# Side-chain replacements in a minibinder for an SPW repeat protein

The target is a bacterial SPW repeat-containing integral membrane domain-containing protein.

Target sequence: MDQPISRRQHAIPEFTMIPSIAAAPAAFGFTHDKTASTLCYVLSGTALLSALFTRAEWGAVKVIPYKTHLALDAVSGLTALAAPWLFGFAKNTRARNAFLAMGAIASIVTALSRPEEMPKYRTR

Starting binder sequence: MEHMQELHVVMVEIFVIFADADDDDDDDDDDDDEEDKRRQRKRVSPFLKFFSSTFLFFYYPINN

Computed backbone of the complex, before any changes:
């Protein structure tokens, strides 16, 4: 499988999605659904913290290995895909569709991202 | 060819597909369905502009 998104380039979709996920309740029209809205805010905040702590060119604190960051992105994407049914808002068409879009995007971005650590942080 | 422009297109298309995806089997008044779709498009259109602007904002410094 070809993984064309470098570690450096991963910042582009990641930092684009963080504010977009937080805006999704308003954009898709489900701010009245507190469960779905709160989950968006939690996912966005978690993604922001993960990105800021990642050992990457765009990370501020550089504590979390990049592979771990990608694993967190994958988990978040799968969680978003399952969330309408796990958290009981699958009947809310607007919220369900927003989570499916966000989960699909996160999964695609993660799958296309090369899991290569920065040279100075490689262990073994 | 620039893989990040391809990614941008895919992300926007996913948002558009799911914003327009309506599996409501509501066979009620078609005018009501059309009004709800119009409201949804009015919400989603500025969001897509925001998304694209944000994508370009981060794209430019990373690739330059």
């Amino acid at each position: 499988m070809d993984q064309p998104i470098s570690r450096r380039q991963h910042a582009i979709p990641e930092f684009t999605m963080i504010p977009s996920i937080a805006a999704a309740p308003a954009a898709f029209g489900f701010t009245h659904d507190k469960t779905a809205s709160t989950l968006c805010y939690v996912l966005s905040g978690t993604a922001l913290l993960s990105a800021l702590f990642t050992r990457a060119e765009w990370g501020a604190v550089k504590v979390i290995p990049y592979k771990t960051h990608l694993a967190l992105d994958a988990v978040s994407g799968l969680t978003a895909l399952a969330a309408p049914w796990l958290f009981g808002f699958a009947k809310n068409t607007r919220a369900r569709n927003a989570f499916l879009a966000m989960g699909a995007i996160a999964s695609i971005v993660t799958a296309l991202s090369r899991p290569e650590e920065m040279p100075k942080y490689r262990t073994r | 060819m620039e893989h990040m422009q391809e990614l941008h297109v895919v992300m926007v298309e996913i948002f558009v597909i799911f914003a327009d995806a309506d599996d409501d089997d509501d066979d009620d008044d078609d005018d009501d369905d059309e009004e709800d779709k119009r409201r949804q498009r009015k919400r989603v259109s500025p969001f897509l502009k925001f998304f694209s602007s944000t994508f370009l904002f981060f794209y430019y410094p990373i690739n330059n």

All structures and changes in binding described here are computed predictions, not measurements.

## Design 1: K42E and F55Y

In the binder's second helix, K42 has no lasting contact with the target, while F55 rests against target I12 and T16. What happens when one reverses its charge and the other gains a hydroxyl?

Prediction: Computed binding is essentially unchanged. E42 makes no steady contact, and Y55 keeps the same partners, probably because the aromatic ring is preserved. The starting binder remains the parent sequence.

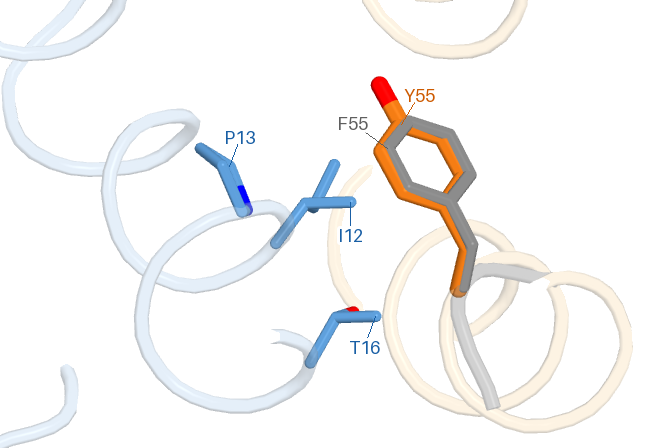
F55Y beside target I12, P13 and T16, with the old side chain in gray, the new one in orange and target residues in blue. These views use one predicted model apiece and draw its polar contacts as dashes; some don't hold up in repeat predictions, and the text doesn't count them.

## Design 2: D24I

Binder D24 lies in the acidic loop between the helices and does not engage the target. Does a hydrophobic side chain make a difference here?

Prediction: The replacement is predicted to be tolerated, without benefit. I24 finds no target surface to settle against, and it is not kept.

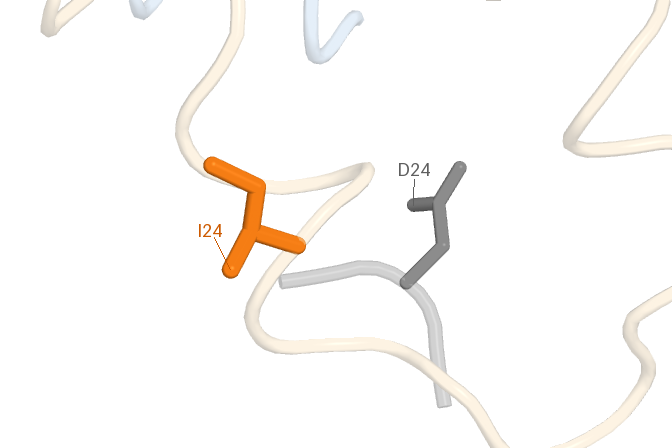
D24I, with the old binder laid onto the new pose and no target residue near enough to draw.

## Design 3: M11D and D22E

M11, in the binder's first helix, nestles against target P13, M17 and I105. Binder D22, in the loop, grazes target T93 and N97. How does this pair of replacements fare?

Prediction: The pair is predicted to be severely damaging, and the binder can no longer be placed reliably. The likelier cause is M11D, which would force a short, charged side chain into a nonpolar patch, although D22E may contribute. Both are discarded.

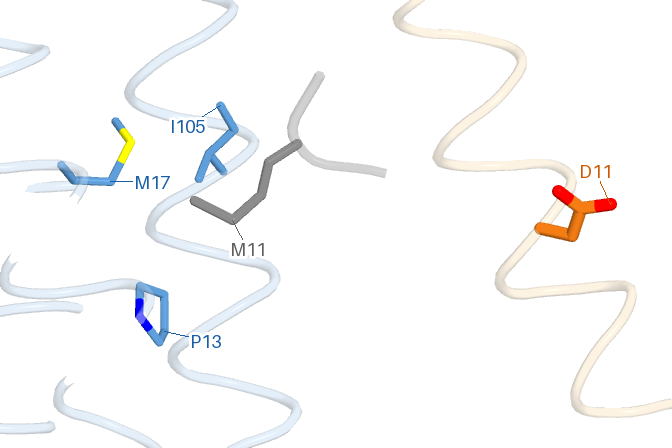
M11D with target P13, M17 and I105, the variant laid onto the parent's pose.

## Design 4: D22N and P61L

Binder D22, which brushes target T93 and N97, loses its charge. P61, near the end of the second helix and without a steady target partner, becomes leucine. How does the complex respond?

Prediction: The modelled interface improves. N22 only skims target T93, and L61 makes no lasting contact. Binder I62 gains target A11 but loses Q9, while binder R43 leaves target A27. Removing a proline may let the helix end sit better, but the two effects cannot be separated. This design becomes the parent sequence.

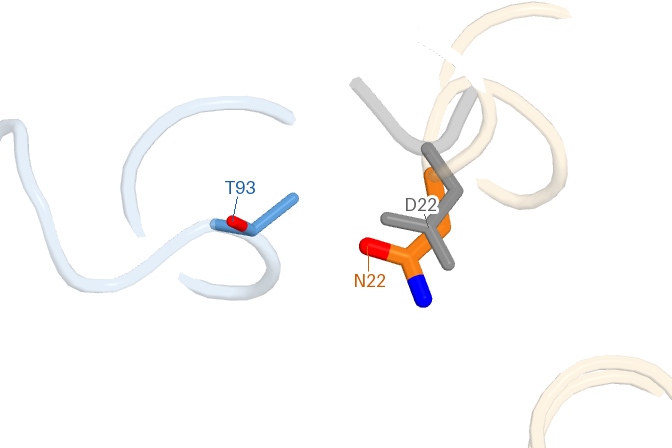
D22N beside target T93.

## Design 5: F58V and I62L

Late in the second helix, binder F58 covers target I12 and F15. Binder I62 lies against target R8, A11 and I12, with a backbone hydrogen bond to R8. What follows when both become other hydrophobic residues?

Prediction: Predicted binding is reduced. V58 still reaches both partners, and L62 keeps the hydrogen bond but loses target A11. Elsewhere, binder L7 loses target V109 and binder R43 regains target A27. Valine probably covers less surface than the ring, though either replacement could be responsible. Neither is kept.

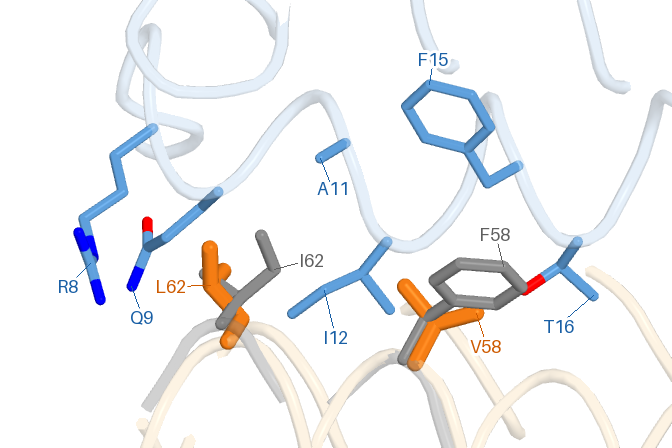
F58V and I62L with target R8, Q9, A11, I12, F15 and T16.

## Design 6: R38K

Binder R38, in the second helix, has no steady partner on the target. Does exchanging one positive side chain for another matter?

Prediction: The exchange is expected neither to help nor to hurt. K38 also stays clear of the target. Binder N22 settles against target T93 and binder R43 against target A27, to no evident advantage, so the parent sequence stands.

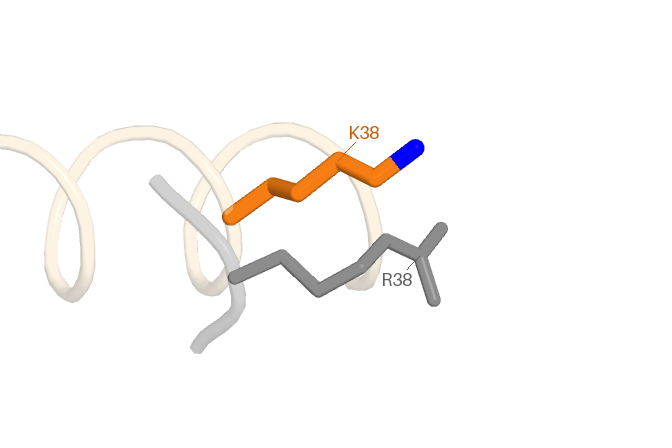
R38K, with no target residue close enough to show.

## Design 7: F55T

The ring of binder F55 lies against target I12 and T16. What does a small, polar threonine do in its place?

Prediction: It is predicted to destabilize the complex greatly, leaving no trustworthy binding pose. Tyrosine preserved these contacts in design 1, so the problem is probably the loss of the large ring rather than the hydroxyl itself. Threonine's branched side chain also suits a helix poorly. F55 stays.

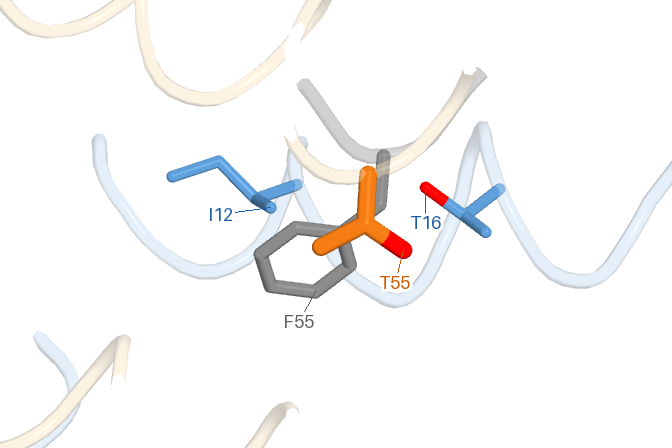
F55T with target I12 and T16.

## Design 8: F51Y

One helical turn earlier, binder F51 sits against target T16, M17 and S20. What is the effect of adding a hydroxyl to this ring?

Prediction: Predicted binding is sharply reduced, and no convincing arrangement of the complex emerges. The ring may be so enclosed that a hydroxyl either clashes or is buried without a hydrogen-bond partner. A replacement accommodated at position 55 therefore need not suit its neighbour. F51 is retained.

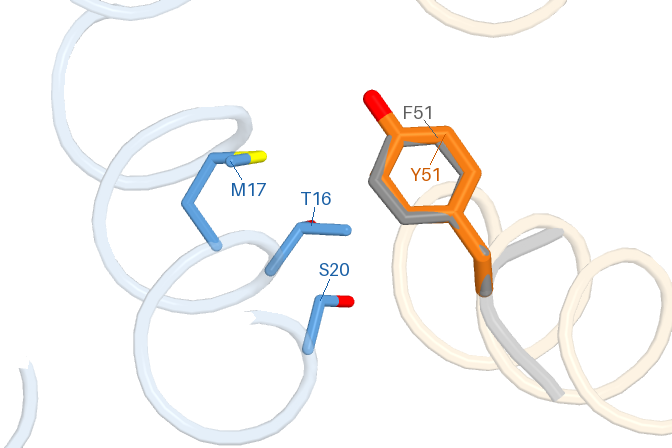
F51Y with target T16, M17 and S20.

## Design 9: F18N and V44L

In the first helix, binder F18 contacts target N97, L100 and A101, and its backbone hydrogen-bonds to N97. In the second, binder V44 only grazes target A27. How does shrinking one and enlarging the other turn out?

Prediction: The modelled interface deteriorates. N18 still touches target N97 and A101 but loses L100 and the hydrogen bond. Binder L44 and F47 both gain contact with target F28, which apparently cannot make up for the missing ring, although V44L is not tested alone. Both replacements are dropped.

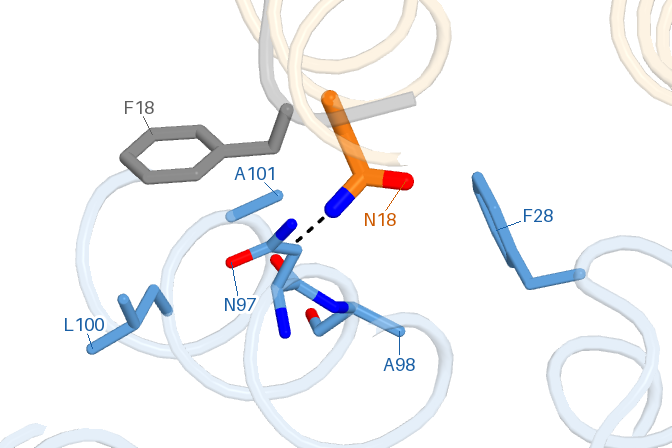
F18N with target F28, N97, A98, L100 and A101.

## Design 10: M1S

M1, at the binder's N terminus, leans on target Q9. What happens when it is shortened to serine?

Prediction: The replacement is predicted to be advantageous. S1 makes only glancing contact with target Q9, while binder R43 returns to target A27. These contacts do not readily explain the gain; serine may simply cap the start of the helix better. M1S joins the parent sequence.

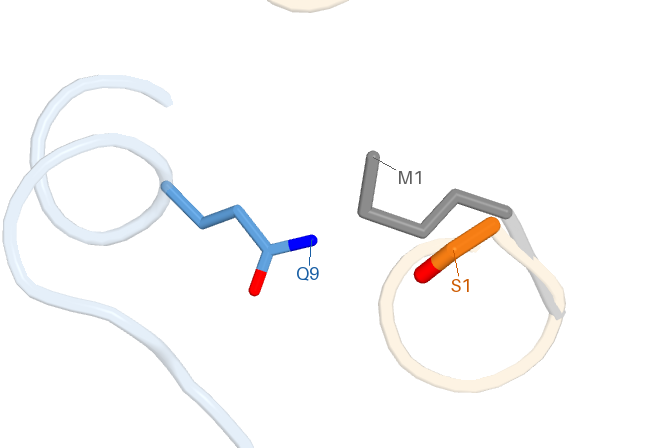
M1S beside target Q9.

## Design 11: E6R

Binder E6 is in the first helix but has no regular contact with the target. What does reversing its charge do?

Prediction: Predicted binding is about the same. R6 finds no partner either. The salt bridge between binder D23 and target R96 disappears, suggesting that the complex depends little on it. E6R is not carried forward.

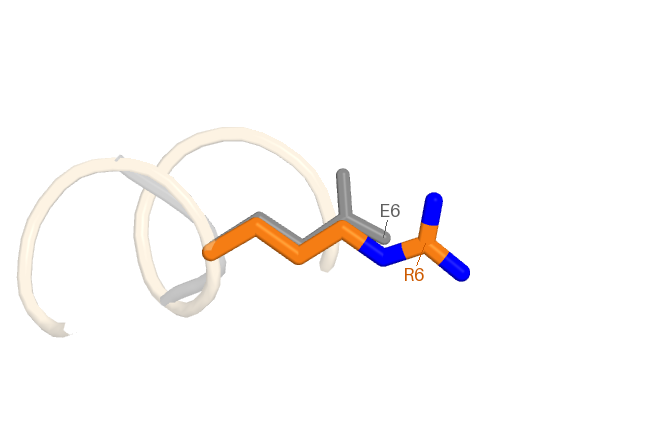
E6R, with no target residue within drawing range.

## Design 12: F55Y

Binder F55 still rests on target I12 and T16. How does tyrosine fare on its own, in a parent sequence that now carries M1S, D22N and P61L?

Prediction: This time it is predicted to stabilize the complex. Y55 keeps both partners, and binder A19 gains contact with target F28. The ring probably preserves the packing, but the contacts reveal no specific role for the hydroxyl. In design 1, K42E may have masked a benefit, or the different parent may matter. F55Y is adopted.

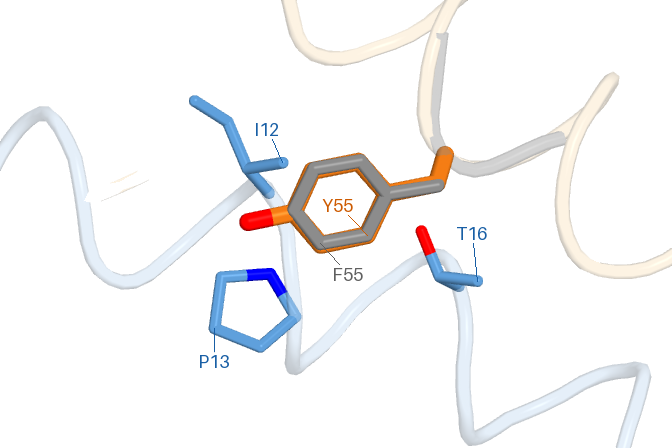
F55Y with target I12, P13 and T16.

## Design 13: D20E and Y60H

Binder D20 ends the first helix, and Y60 lies near the end of the second. Neither holds a steady contact with the target. What comes of replacing both?

Prediction: Predicted binding is improved, although E20 and H60 also stay off the target. Glutamate favors a helix more than aspartate does, so the effect could be indirect, but the contacts offer no explanation and neither replacement can be credited alone. Both enter the parent sequence.

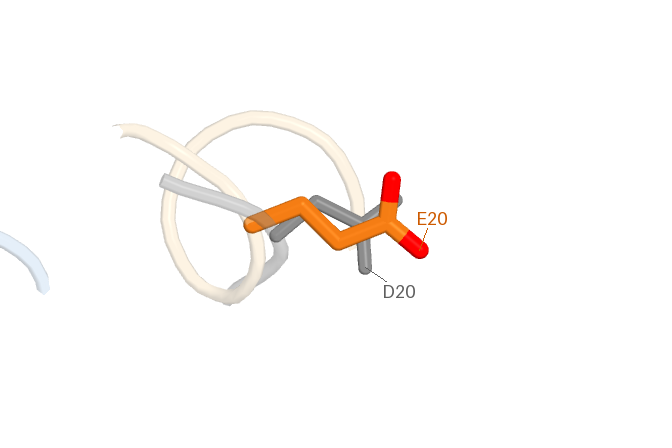
D20E, with no target residue near enough to appear.

## Design 14: D25A

Binder D25 is another loop aspartate without a lasting target contact. What is the result of trimming it to alanine?

Prediction: The modelled interface is effectively unchanged. A25 makes no contact either, and as at position 24, the charge seems dispensable. The parent sequence keeps D25.

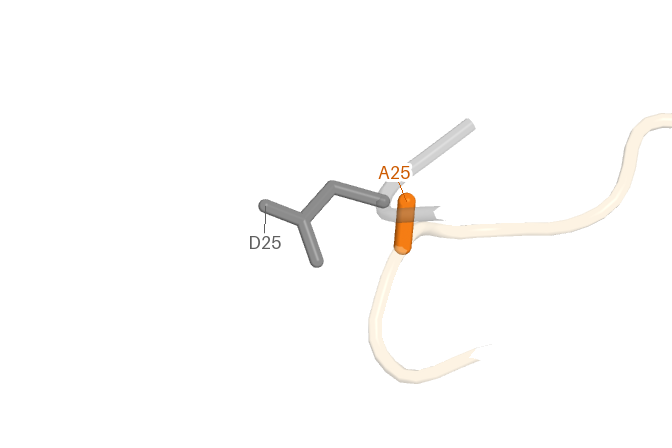
D25A, with no target residue close enough to draw.

## Design 15: F15G

In the first helix, binder F15 fits among target M17, F28, A101 and I105. How does the complex respond to glycine here?

Prediction: The replacement is expected to hurt badly. G15 retains only faint contact with target F28 and A101, and loses M17 and I105. Removing the ring probably leaves a hydrophobic cavity, and glycine may also loosen the helix. The binder keeps F15.

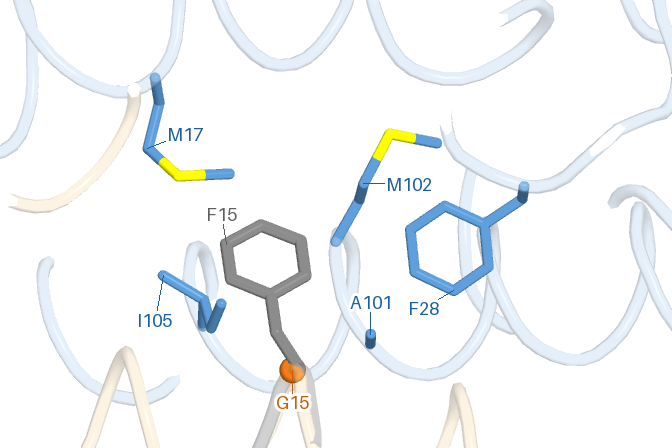
Binder F15G with target M17, F28, A101, M102 and I105.

## Design 16: D30G and I62V

Binder D30, early in the second helix, has no steady target partner. Binder I62 touches target R8, A11 and I12 and hydrogen-bonds to R8 through its backbone. What happens when both get smaller?

Prediction: The pair is predicted to be tolerated, with no gain. G30 remains out of contact. V62 keeps target R8, I12 and the hydrogen bond but loses A11, and the salt bridge from binder D23 to target R96 lapses. L62 also lost A11 in design 5, which hints that F58V was the costlier change there. The parent sequence is unchanged.

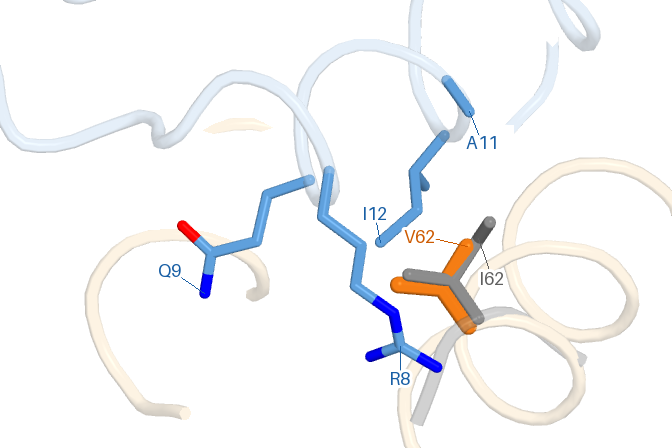
I62V with target R8, Q9, A11 and I12.

## The resulting binder

Design 13 is the best overall, carrying M1S, D20E, D22N, F55Y, Y60H and P61L. Its predicted binding is greatly improved over the starting binder, and its interface is modelled with confidence.

Final binder sequence: SEHMQELHVVMVEIFVIFAEANDDDDDDDDDDDEEDKRRQRKRVSPFLKFFSSTYLFFYHLINN

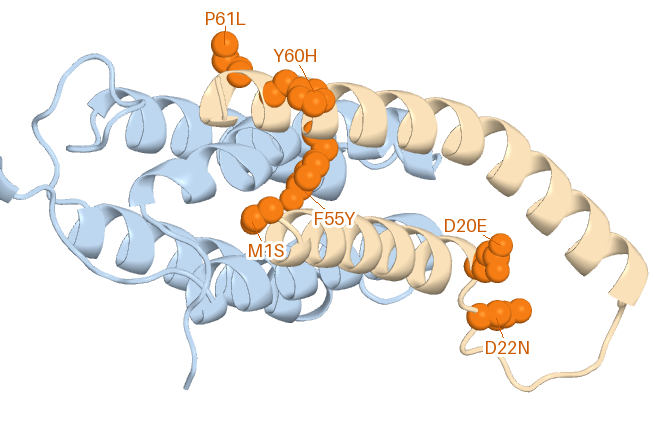
The whole final complex, with the target in pale blue, the binder in pale orange and side chains that differ from the start as orange spheres.

## What this target wants from a binder

The predictions favor two helices presenting large, mostly nonpolar side chains. On the first, binder M11, F15 and F18 cover a patch formed by target P13, M17, F28, L100, A101 and I105. Position 15 calls for a bulky hydrophobic residue. Methionine at 11 and phenylalanine at 18 also appear important, though each is replaced only alongside another residue.

On the second helix, the predictions favor phenylalanine over tyrosine at 51, against target T16, M17 and S20. Position 55 suits an aromatic ring against target I12 and T16, with tyrosine preferred in the later parent. Position 58 probably needs its ring too, while 62 appears to accept isoleucine or valine.

The computed gains come from F55Y and from replacements at helix ends and the edge of the loop, which add little direct contact. Changing charges away from the interface, as at 6, 24 and 25, makes little difference. The predictions argue against charge at 11, a hydroxyl on the ring at 51, and small side chains in place of the interface aromatics.